Designing a nanobody against a Pseudomonas DUF1795 domain-containing protein

The target, from this Pseudomonas protein: MARYLTQDLNVDLGDEMPEDTTLNMLQFRERQTTLVIARSALPEHQTLDEAYAFQLDLLHKRLAALTCTDPVTVFIGKDKPVEGREAVLQFTHANKPMYQLQLACQLPGQQRLLVLNYSKHSALSEADIGHWRAIKDSLHFA

The starting nanobody: QVQLVESGGGLVQVGGSLRLSCVVSGSISVFDLLGWYRQAPGKRREMVADILNGVLINYAGSVKGRFTISRDNAKKTSYLQMNNVKPEDTGVYYCRLLSPRDYWGQGTQVTVSS

Predicted complex (target, then binder):
């Protein structure tokens, strides 16, 4: 039995499990941060590393003033560590600065990509980084 | 093999609106560049709008505020909503997917008439 929970809904979807194709954009107004959760297929014949490297190269070519850290391997989830890649990005988009923590992972055994972007228009504080870590540590993969 | 099929082109009056669609037959990653380009007769193909990382939307200065790019992930479809069209918007509009191979649709003609 598939249940779907949001801030405003608790819905019983019946027996068929849906494919979730949504993009979530969650704004933390007091913190002035935004969390984006994006889901997609990982194209055939691409590994996570190849896709991530391609994306960073594309961003360097298309975004103004981009700097980013080398991606590092991270393990996410409290009790079920999934391997991912994380980078810290700073760039200009639409004449505004963007400071972003980006995490990407491939769901185990699947050609599916999950990307979390935690961003702010000013430098991320220690409290913001703590919030990001708490979000990552709370993830529970179904 | 990825294929892109544009539709929705045609004749539109100055100041009018038109919605273009691009259906993608293959997989689309959030890391891919998905966009719209156009080519007027005798001119180079130019970027109209694109989406990076699924959320970073960019527009050519000439269309900013008039056109809106969007995507429907469930339908694997990109849309270009063209509002307040001008004669200089006339041309062939192409859908593009860079993933990392460069895929282009066949194009759809948009003609703006006074």
């Amino acid at each position: 039995m598939a249940r779907y929970l949001t801030q405003d809904l608790n819905v019983d979807l019946g027996d068929e499990m849906p494919e979730d194709t949504t993009l979530n954009m969650l704004q933390f107004r007091e913190r002035q941060t935004t969390l984006v959760i994006a889901r997609s297929a990982l194209p055939e014949h691409q590994t996570l590393d190849e896709a991530y490297a391609f994306q960073l190269d594309l961003l360097h070519k298309r975004l103004a003033a981009l700097t980013c850290t080398d991606p590092v391997t991270v393990f996410i989830g409290k009790d079920k560590p999934v391997e991912g890649r994380e980078a810290v990005l700073q760039f200009t988009h639409a004449n505004k600065p963007m400071y972003q923590l980006q995490l990407a992972c491939q769901l185990p055994g699947q050609q599916r990509l999950l990307v979390l972007n935690y961003s702010k228009h000013s430098a991320l504080s220690e409290a913001d980084i703590g919030h990001w870590r708490a979000i990552k540590d709370s993830l529970h993969f179904a | 093999q990825v294929q892109l099929v544009e539709s929705g082109g045609g004749l539109v009056q100055v100041g009018g609106s038109l919605r273009l669609s691009c259906v993608v037959s293959g997989s689309i990653s959030v890391f891919d560049l998905l966009g719209w380009y156009r080519q007027a007769p005798g001119k180079r193909r130019e970027m109209v709008a694109d989406i990076l990382n699924g959320v970073l939307i960019n527009y050519a200065g000439s269309v900013k505020g008039r056109f809106t790019i969007s995507r429907d992930n469930a339908k694997k479809t990109s849309y270009l909503q063209m509002n307040n069209v001008k004669p200089e918007d006339t041309g062939v509009y192409y859908c593009r997917l860079l993933s990392p191979r460069d895929y282009w649709g066949q194009g759809t003609q948009v003609t703006v008439s006074s």

The site pairs a helical face of the target, including Ala51, Phe54, Gln55, Leu58 and Arg62, with strands bearing Ser40, Phe91, His93, Leu113 and Val115. All structures and binding changes here are computed predictions, not measurements. Numbering runs sequentially along each chain, without an antibody scheme. Every substitution is in the binder, and each step modifies the reference, the best design so far.

1. Where does a variant with leucine in place of Asn53, valine in place of Leu98 and tryptophan in place of Pro100 land relative to the reference? Below it, by prediction. Leucine reaches target Leu59 but cannot keep asparagine's hydrogen bond to target Gln55, and binder Asn58 loses its bond to target His93. Valine still meets target Phe54, while tryptophan only grazes it. The lost hydrogen bonds may explain the decline.

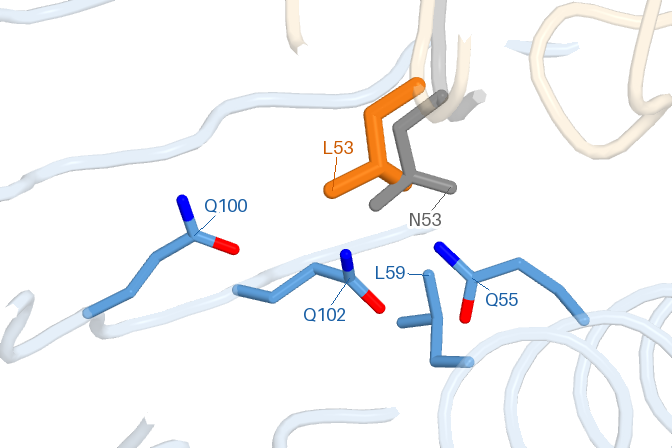
Leucine in place of Asn53 near target Gln55 and Leu59, with the old side chain gray, the new one orange and target residues blue. The close-ups each come from a single predicted structure, whose polar contacts are dashed; the description keeps to bonds found in a majority of the models.

2. Do leucine in place of Ser27, glutamate in place of Phe31 and alanine in place of Val55 weaken binding? Yes, greatly, the model predicts, and it cannot place the binder reliably. Phe31 of CDR1 occupies a largely hydrophobic pocket formed by target Ala51, Tyr52, Gln55, Leu113 and Val115. Burying a charge there is a likely cost.

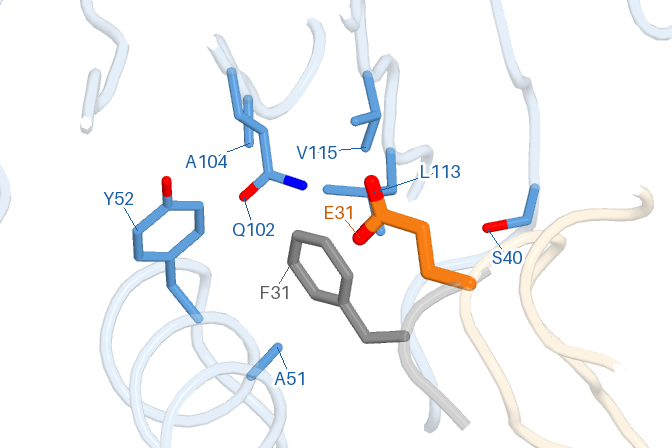
Glutamate in place of Phe31, overlaid on the reference pose near target Ala51, Tyr52, Leu113 and Val115.

3. How is complex formation affected by leucine in place of Ile28, phenylalanine in place of Leu56, arginine in place of Ser99 and tryptophan in place of Pro100? It is predicted to be strongly disfavoured, with no dependable pose. Leu56 rests against target Phe91 and His93, and Pro100 against target Phe54. Larger side chains might crowd either spot.

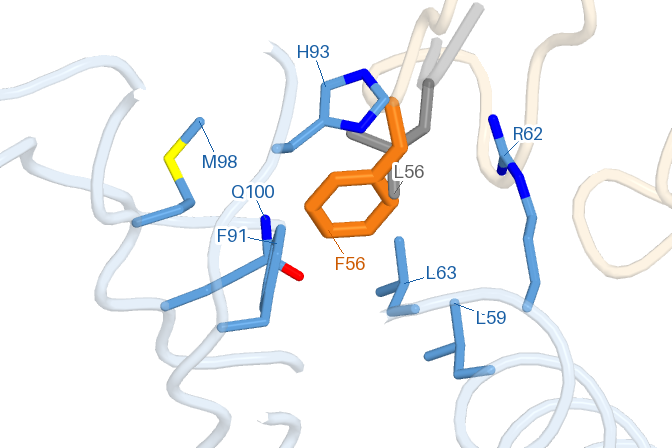
Phenylalanine in place of Leu56, near target Leu63, Phe91 and His93.

4. Where do aspartate in place of Ser29, serine in place of Asn53 and arginine in place of Ser99 leave the design? Far below the reference in the prediction, its position uncertain. Serine may be too short for Asn53's bond to target Gln55, and new charges arrive beside the target's nonpolar Pro43 and Phe54.

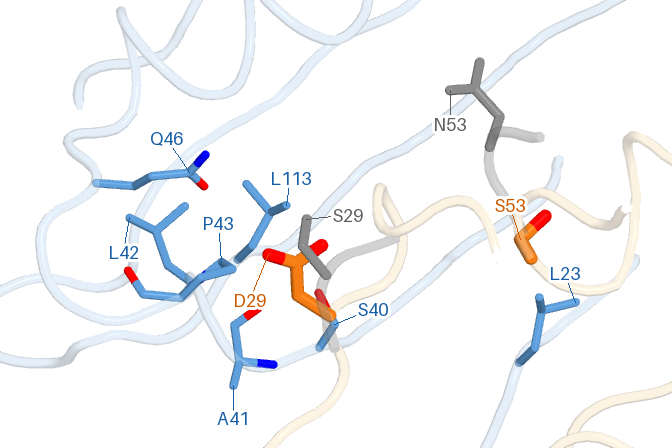
Serine in place of Asn53 and aspartate in place of Ser29, overlaid on the reference pose with target Leu23, Ser40 and Pro43.

5. Is the binder weaker with tryptophan in place of Leu33, glutamine in place of Asn53 and isoleucine in place of Pro100? Yes, it is expected to be much weaker, and no trustworthy complex emerges. Leu33 already lies against target Leu58 and Arg62, so tryptophan may not fit. Glutamine's extra length could also misplace the amide that bonds to target Gln55.

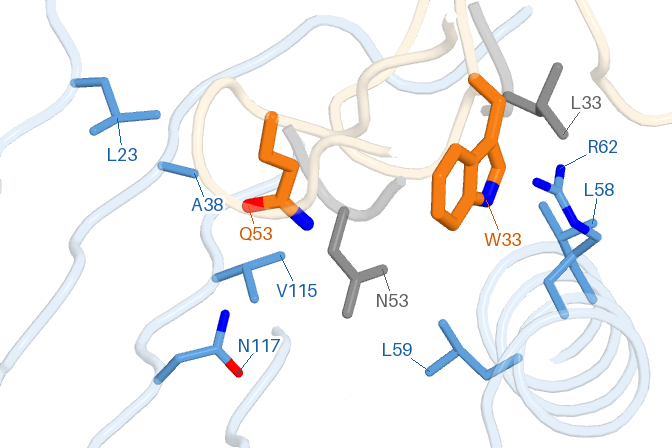
Glutamine in place of Asn53 and tryptophan in place of Leu33, overlaid on the reference pose with target Leu58, Leu59 and Arg62.

6. What do arginine in place of Ser29, serine in place of Leu52 and leucine in place of Ile57 do to complex formation? They are predicted to hinder it severely, leaving the pose unresolved. Leu52 of CDR2 covers target Leu58, Leu59 and Arg62, which a small polar serine probably cannot do. Ile57 bonds to target His93 through backbone, so its side chain may matter less.

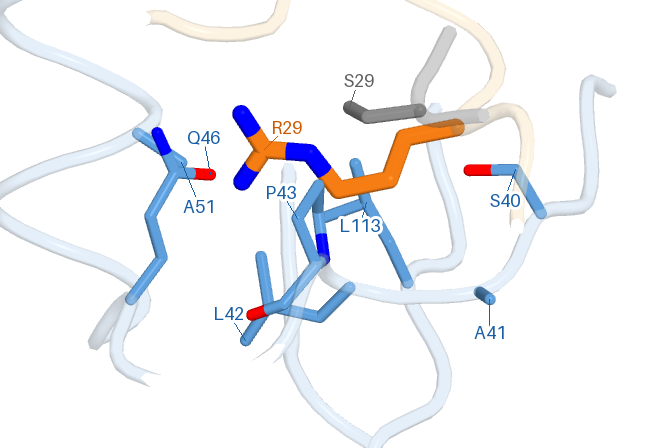
Arginine in place of Ser29, overlaid on the reference pose near target Ser40, Pro43 and Leu113.

7. Where does the design rank with glutamate in place of Ser29, aspartate in place of Phe31, glycine in place of Leu33 and arginine in place of Leu52? Far below the reference, with no credible predicted pose. Charges replace two hydrophobic anchors, and the new arginine may repel target Arg62.

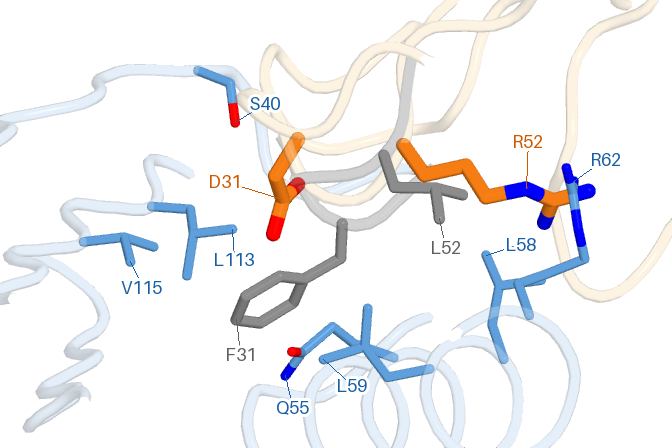
Aspartate in place of Phe31 and arginine in place of Leu52, overlaid on the reference pose with target Leu58, Arg62, Leu113 and Val115.

8. Does glycine in place of Ser29 weaken binding? No, predicted binding is about equivalent. The contact with target Pro43 goes, while framework Asn73 gains a hydrogen bond to the backbone of target Thr21. Serine seems dispensable in this setting, but the starting design remains the reference.

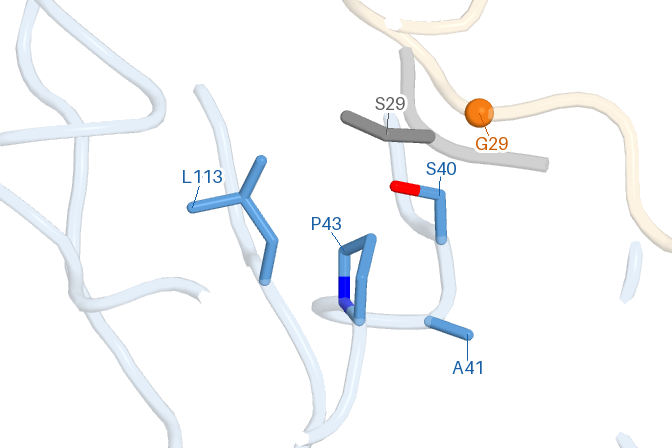
Glycine in place of Ser29, near target Ser40, Ala41 and Pro43.

9. How does complex formation respond to aspartate in place of Ser27, alanine in place of Leu33 and threonine in place of Ser99? It is predicted to be favoured, and all three carry forward. Asp27 sits more closely against target Ala41, and Thr99, like serine, only brushes target Phe54. Ala33 gives up most of leucine's contact with the helix, and binder Leu98 loosens from target Phe54, so the contacts do not readily explain the gain.

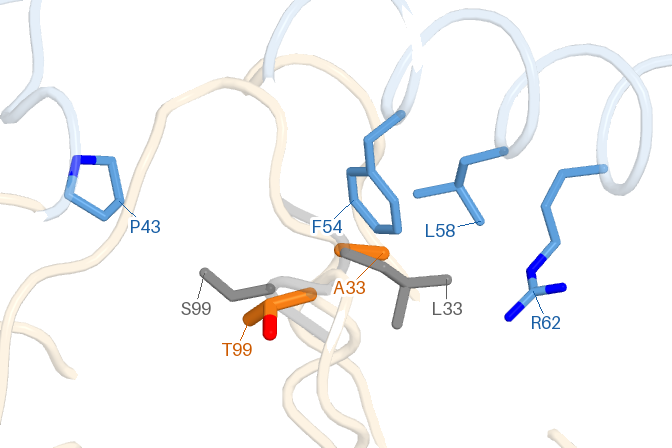
Alanine in place of Leu33 and threonine in place of Ser99, near target Phe54, Leu58 and Arg62.

10. Where do leucine in place of Phe31, glycine in place of Asp32, isoleucine in place of Val55 and glutamate in place of Leu98 put the design? Above the reference, by prediction, and all four are kept. Glu98 of CDR3 forms a salt bridge with target Arg62 and lies along target Phe54 and Leu58, which leucine only skimmed. Leu31 keeps the pocket occupied, Gly32 and Ile55 make light contact, and binder Arg101 gains a hydrogen bond to target His45. The salt bridge is a plausible contributor, though it is not tested alone.

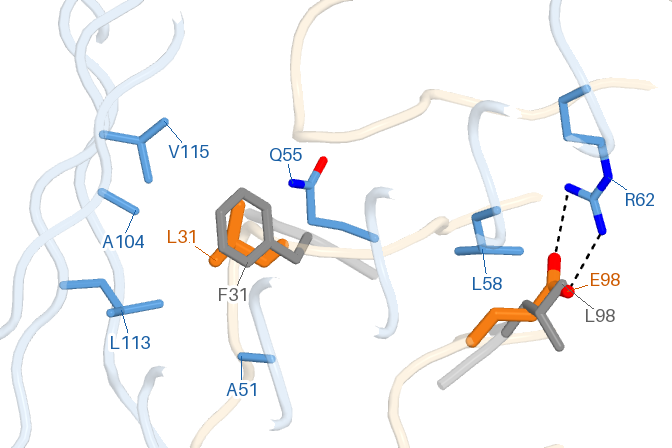
Leucine in place of Phe31 and glutamate in place of Leu98, near target Leu58, Arg62, Leu113 and Val115.

11. Do asparagine in place of Leu31, serine in place of Gly32 and tyrosine in place of Ile55 make a weaker binder? Yes, far weaker in the model. Tyr55 nestles against target Leu23, Met25 and Val36 and hydrogen-bonds to target Gln100. But Asn31 loses target Ala51, Leu113 and Val115, and several CDR3 contacts disappear. These losses seem to outweigh the tyrosine's gains.

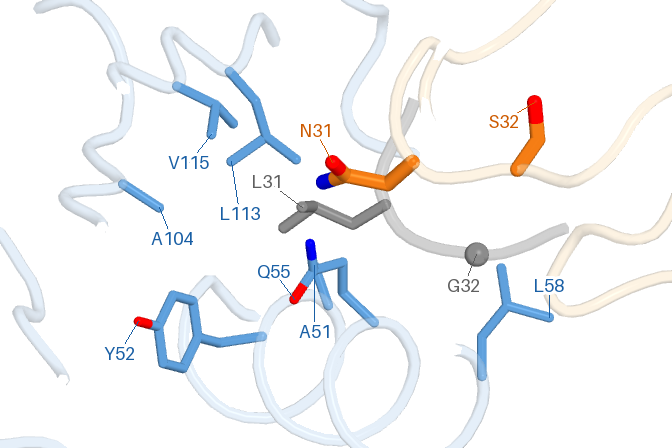
Asparagine in place of Leu31 and serine in place of Gly32, near target Ala51, Gln55, Leu113 and Val115.

12. What happens to complex formation with phenylalanine in place of Leu52, serine in place of Asn58, lysine in place of Glu98 and glutamate in place of Pro100? It is predicted to suffer badly, and the binder finds no convincing position. Lysine turns the partner of target Arg62 into a like charge, and glutamate replaces the nonpolar ring beside target Phe54. Either could contribute.

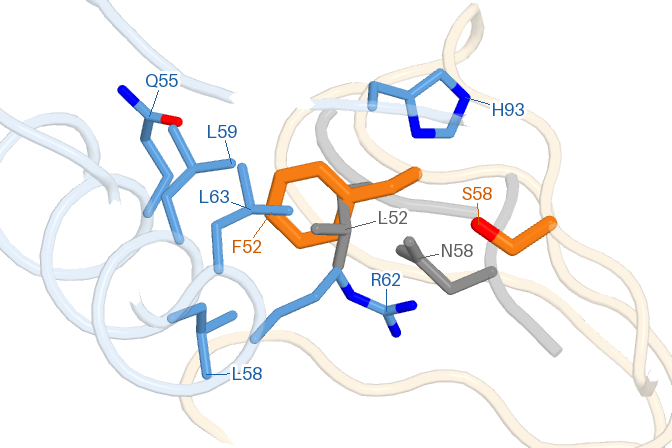
Phenylalanine in place of Leu52 and serine in place of Asn58, near target Leu59, Arg62, Leu63 and His93.

13. Where does tryptophan in place of Thr99 land? Far below the reference, the model predicts. Threonine sits at the rim near target Gln46 and Phe54, whereas tryptophan reaches target Gln55, Leu113 and Val115 in a shifted pose. Binder Leu31 loses target Ala51, and binder Val30 loses its backbone hydrogen bond to target Ser40. The large ring appears to compete with CDR1 for the pocket.

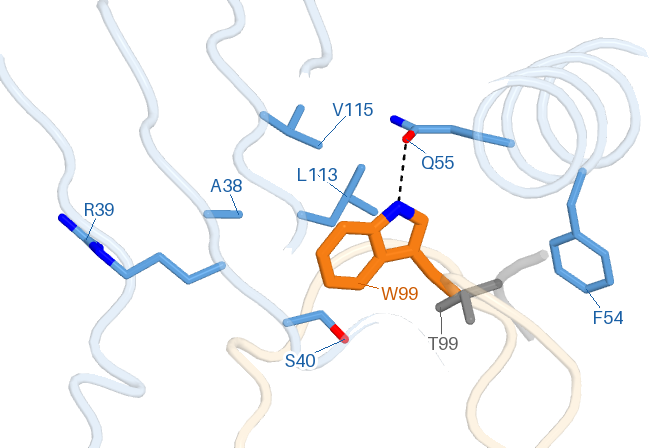
Tryptophan in place of Thr99 near target Ser40, Gln55, Leu113 and Val115, with the old binder overlaid on the new pose.

14. Does tyrosine in place of Ile28 weaken binding? No, predicted binding is stronger, and this becomes the reference. Both residues lightly touch target Ser40 and Ala41, and tyrosine also just reaches target Pro43. Aromatic rings pair well with proline, but so faint a contact hardly explains the gain.

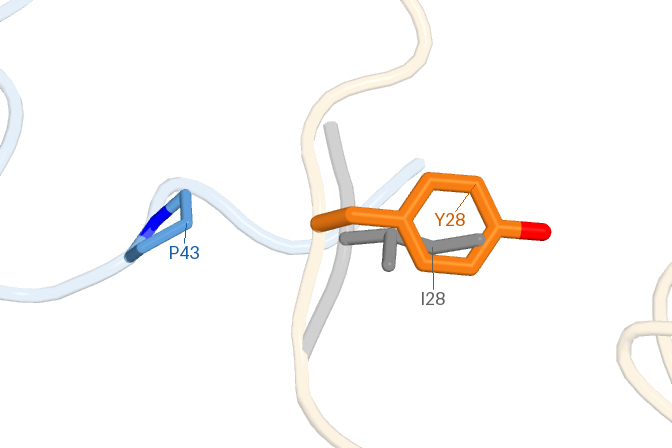
Tyrosine in place of Ile28, beside target Pro43.

15. How does complex formation fare with isoleucine in place of Tyr28, glycine in place of Ser29 and serine in place of Thr99? It is predicted to be strongly disfavoured. These peripheral residues shed only light contacts, but binder Leu31 loses target Tyr52, and framework Tyr37 loses a hydrogen bond to target Arg62. Two substitutions undo earlier changes and the glycine was neutral before, so the edges may jointly help seat the core.

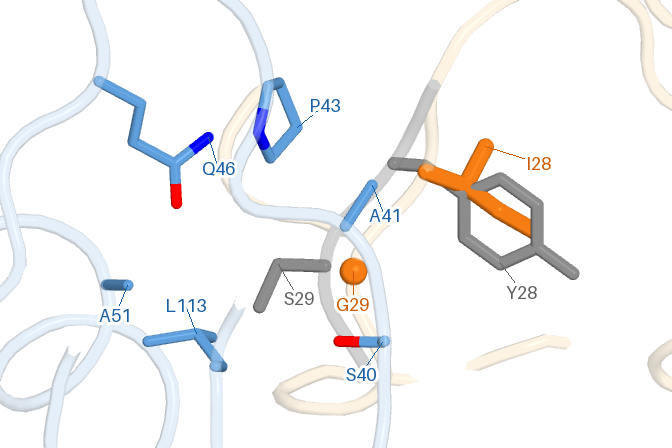
Glycine in place of Ser29 and isoleucine in place of Tyr28, near target Ser40, Ala41 and Pro43.

16. Where does a variant with tryptophan in place of Ser29, asparagine in place of Leu31 and phenylalanine in place of Thr99 rank? Far below the reference in predicted binding. Of leucine's pocket contacts, Asn31 retains only target Val115. Both new rings reach target Leu113, and Phe99 also meets target Ala51 and Gln55. Filling the pocket from its sides apparently does not make up for leucine.

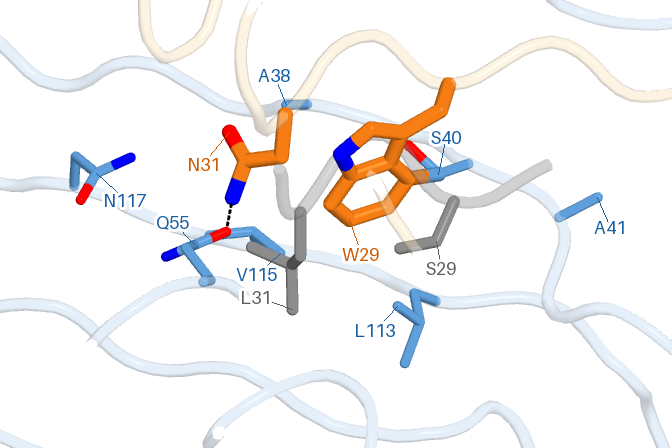
Asparagine in place of Leu31 and tryptophan in place of Ser29, near target Ser40, Gln55, Leu113 and Val115.

17. Is binding weaker with tryptophan in place of Asp27? Yes, it is predicted to be much weaker. Tryptophan keeps the contact with target Ala41 and adds target Pro43, so the contacts do not account for the drop. This edge may prefer a small polar residue.

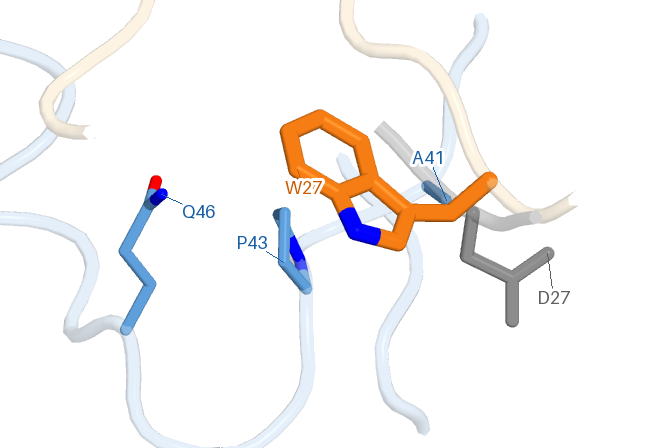
Tryptophan in place of Asp27, near target Ala41, Pro43 and Gln46.

18. What follows for complex formation from phenylalanine in place of Tyr28, tyrosine in place of Leu31, lysine in place of Leu56 and methionine in place of Pro100? It is predicted to be heavily disfavoured, with no reliable pose. The pocket accepts phenylalanine, but tyrosine's hydroxyl may be hard to bury. Lysine also brings charge to the patch of target Leu63, Phe91 and His93.

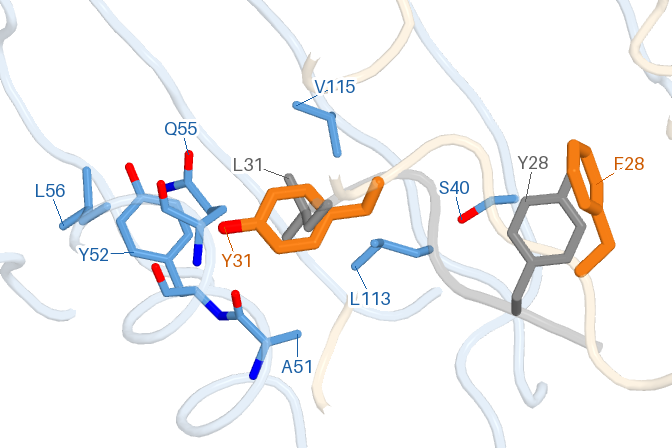
Tyrosine in place of Leu31 and phenylalanine in place of Tyr28, overlaid on the reference pose with target Ala51, Tyr52, Leu113 and Val115.

The best design comes from step 14 and carries Asp27, Tyr28, Leu31, Gly32, Ala33, Ile55, Glu98 and Thr99. It is predicted to bind far better than the start, with a confidently modelled interface.

Its sequence: QVQLVESGGGLVQVGGSLRLSCVVSGDYSVLGALGWYRQAPGKRREMVADILNGILINYAGSVKGRFTISRDNAKKTSYLQMNNVKPEDTGVYYCRLETPRDYWGQGTQVTVSS

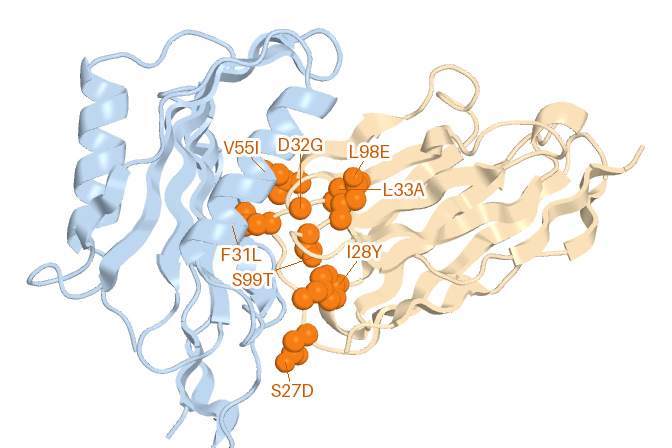
The final complex, with the target pale blue, the binder pale orange and side chains that differ from the start as orange spheres.

The predictions favour a hydrophobic anchor, leucine or phenylalanine, at binder position 31 in the pocket lined by target Ala51, Tyr52, Leu113 and Val115. Binder Leu52 and Leu56 cover the nonpolar surface from target Leu58 to Phe91, and binder Pro100 rests on target Phe54. Target Arg62 suits acidic partners, here binder Asp50 and Glu98. Hydrogen bonds join binder Asn53 to target Gln55, binder Val30 to target Ser40, and binder Ile57 and Asn58 to target His93. At the edges, the favoured binder residues are Asp27, Tyr28 and the compact Ala33 and Thr99.

The clearest thing to avoid is tryptophan at binder position 27 or 99, each tested alone. Evidence from combined substitutions also argues against polar or charged residues at the hydrophobic anchors, and against new positive charges facing target Arg62.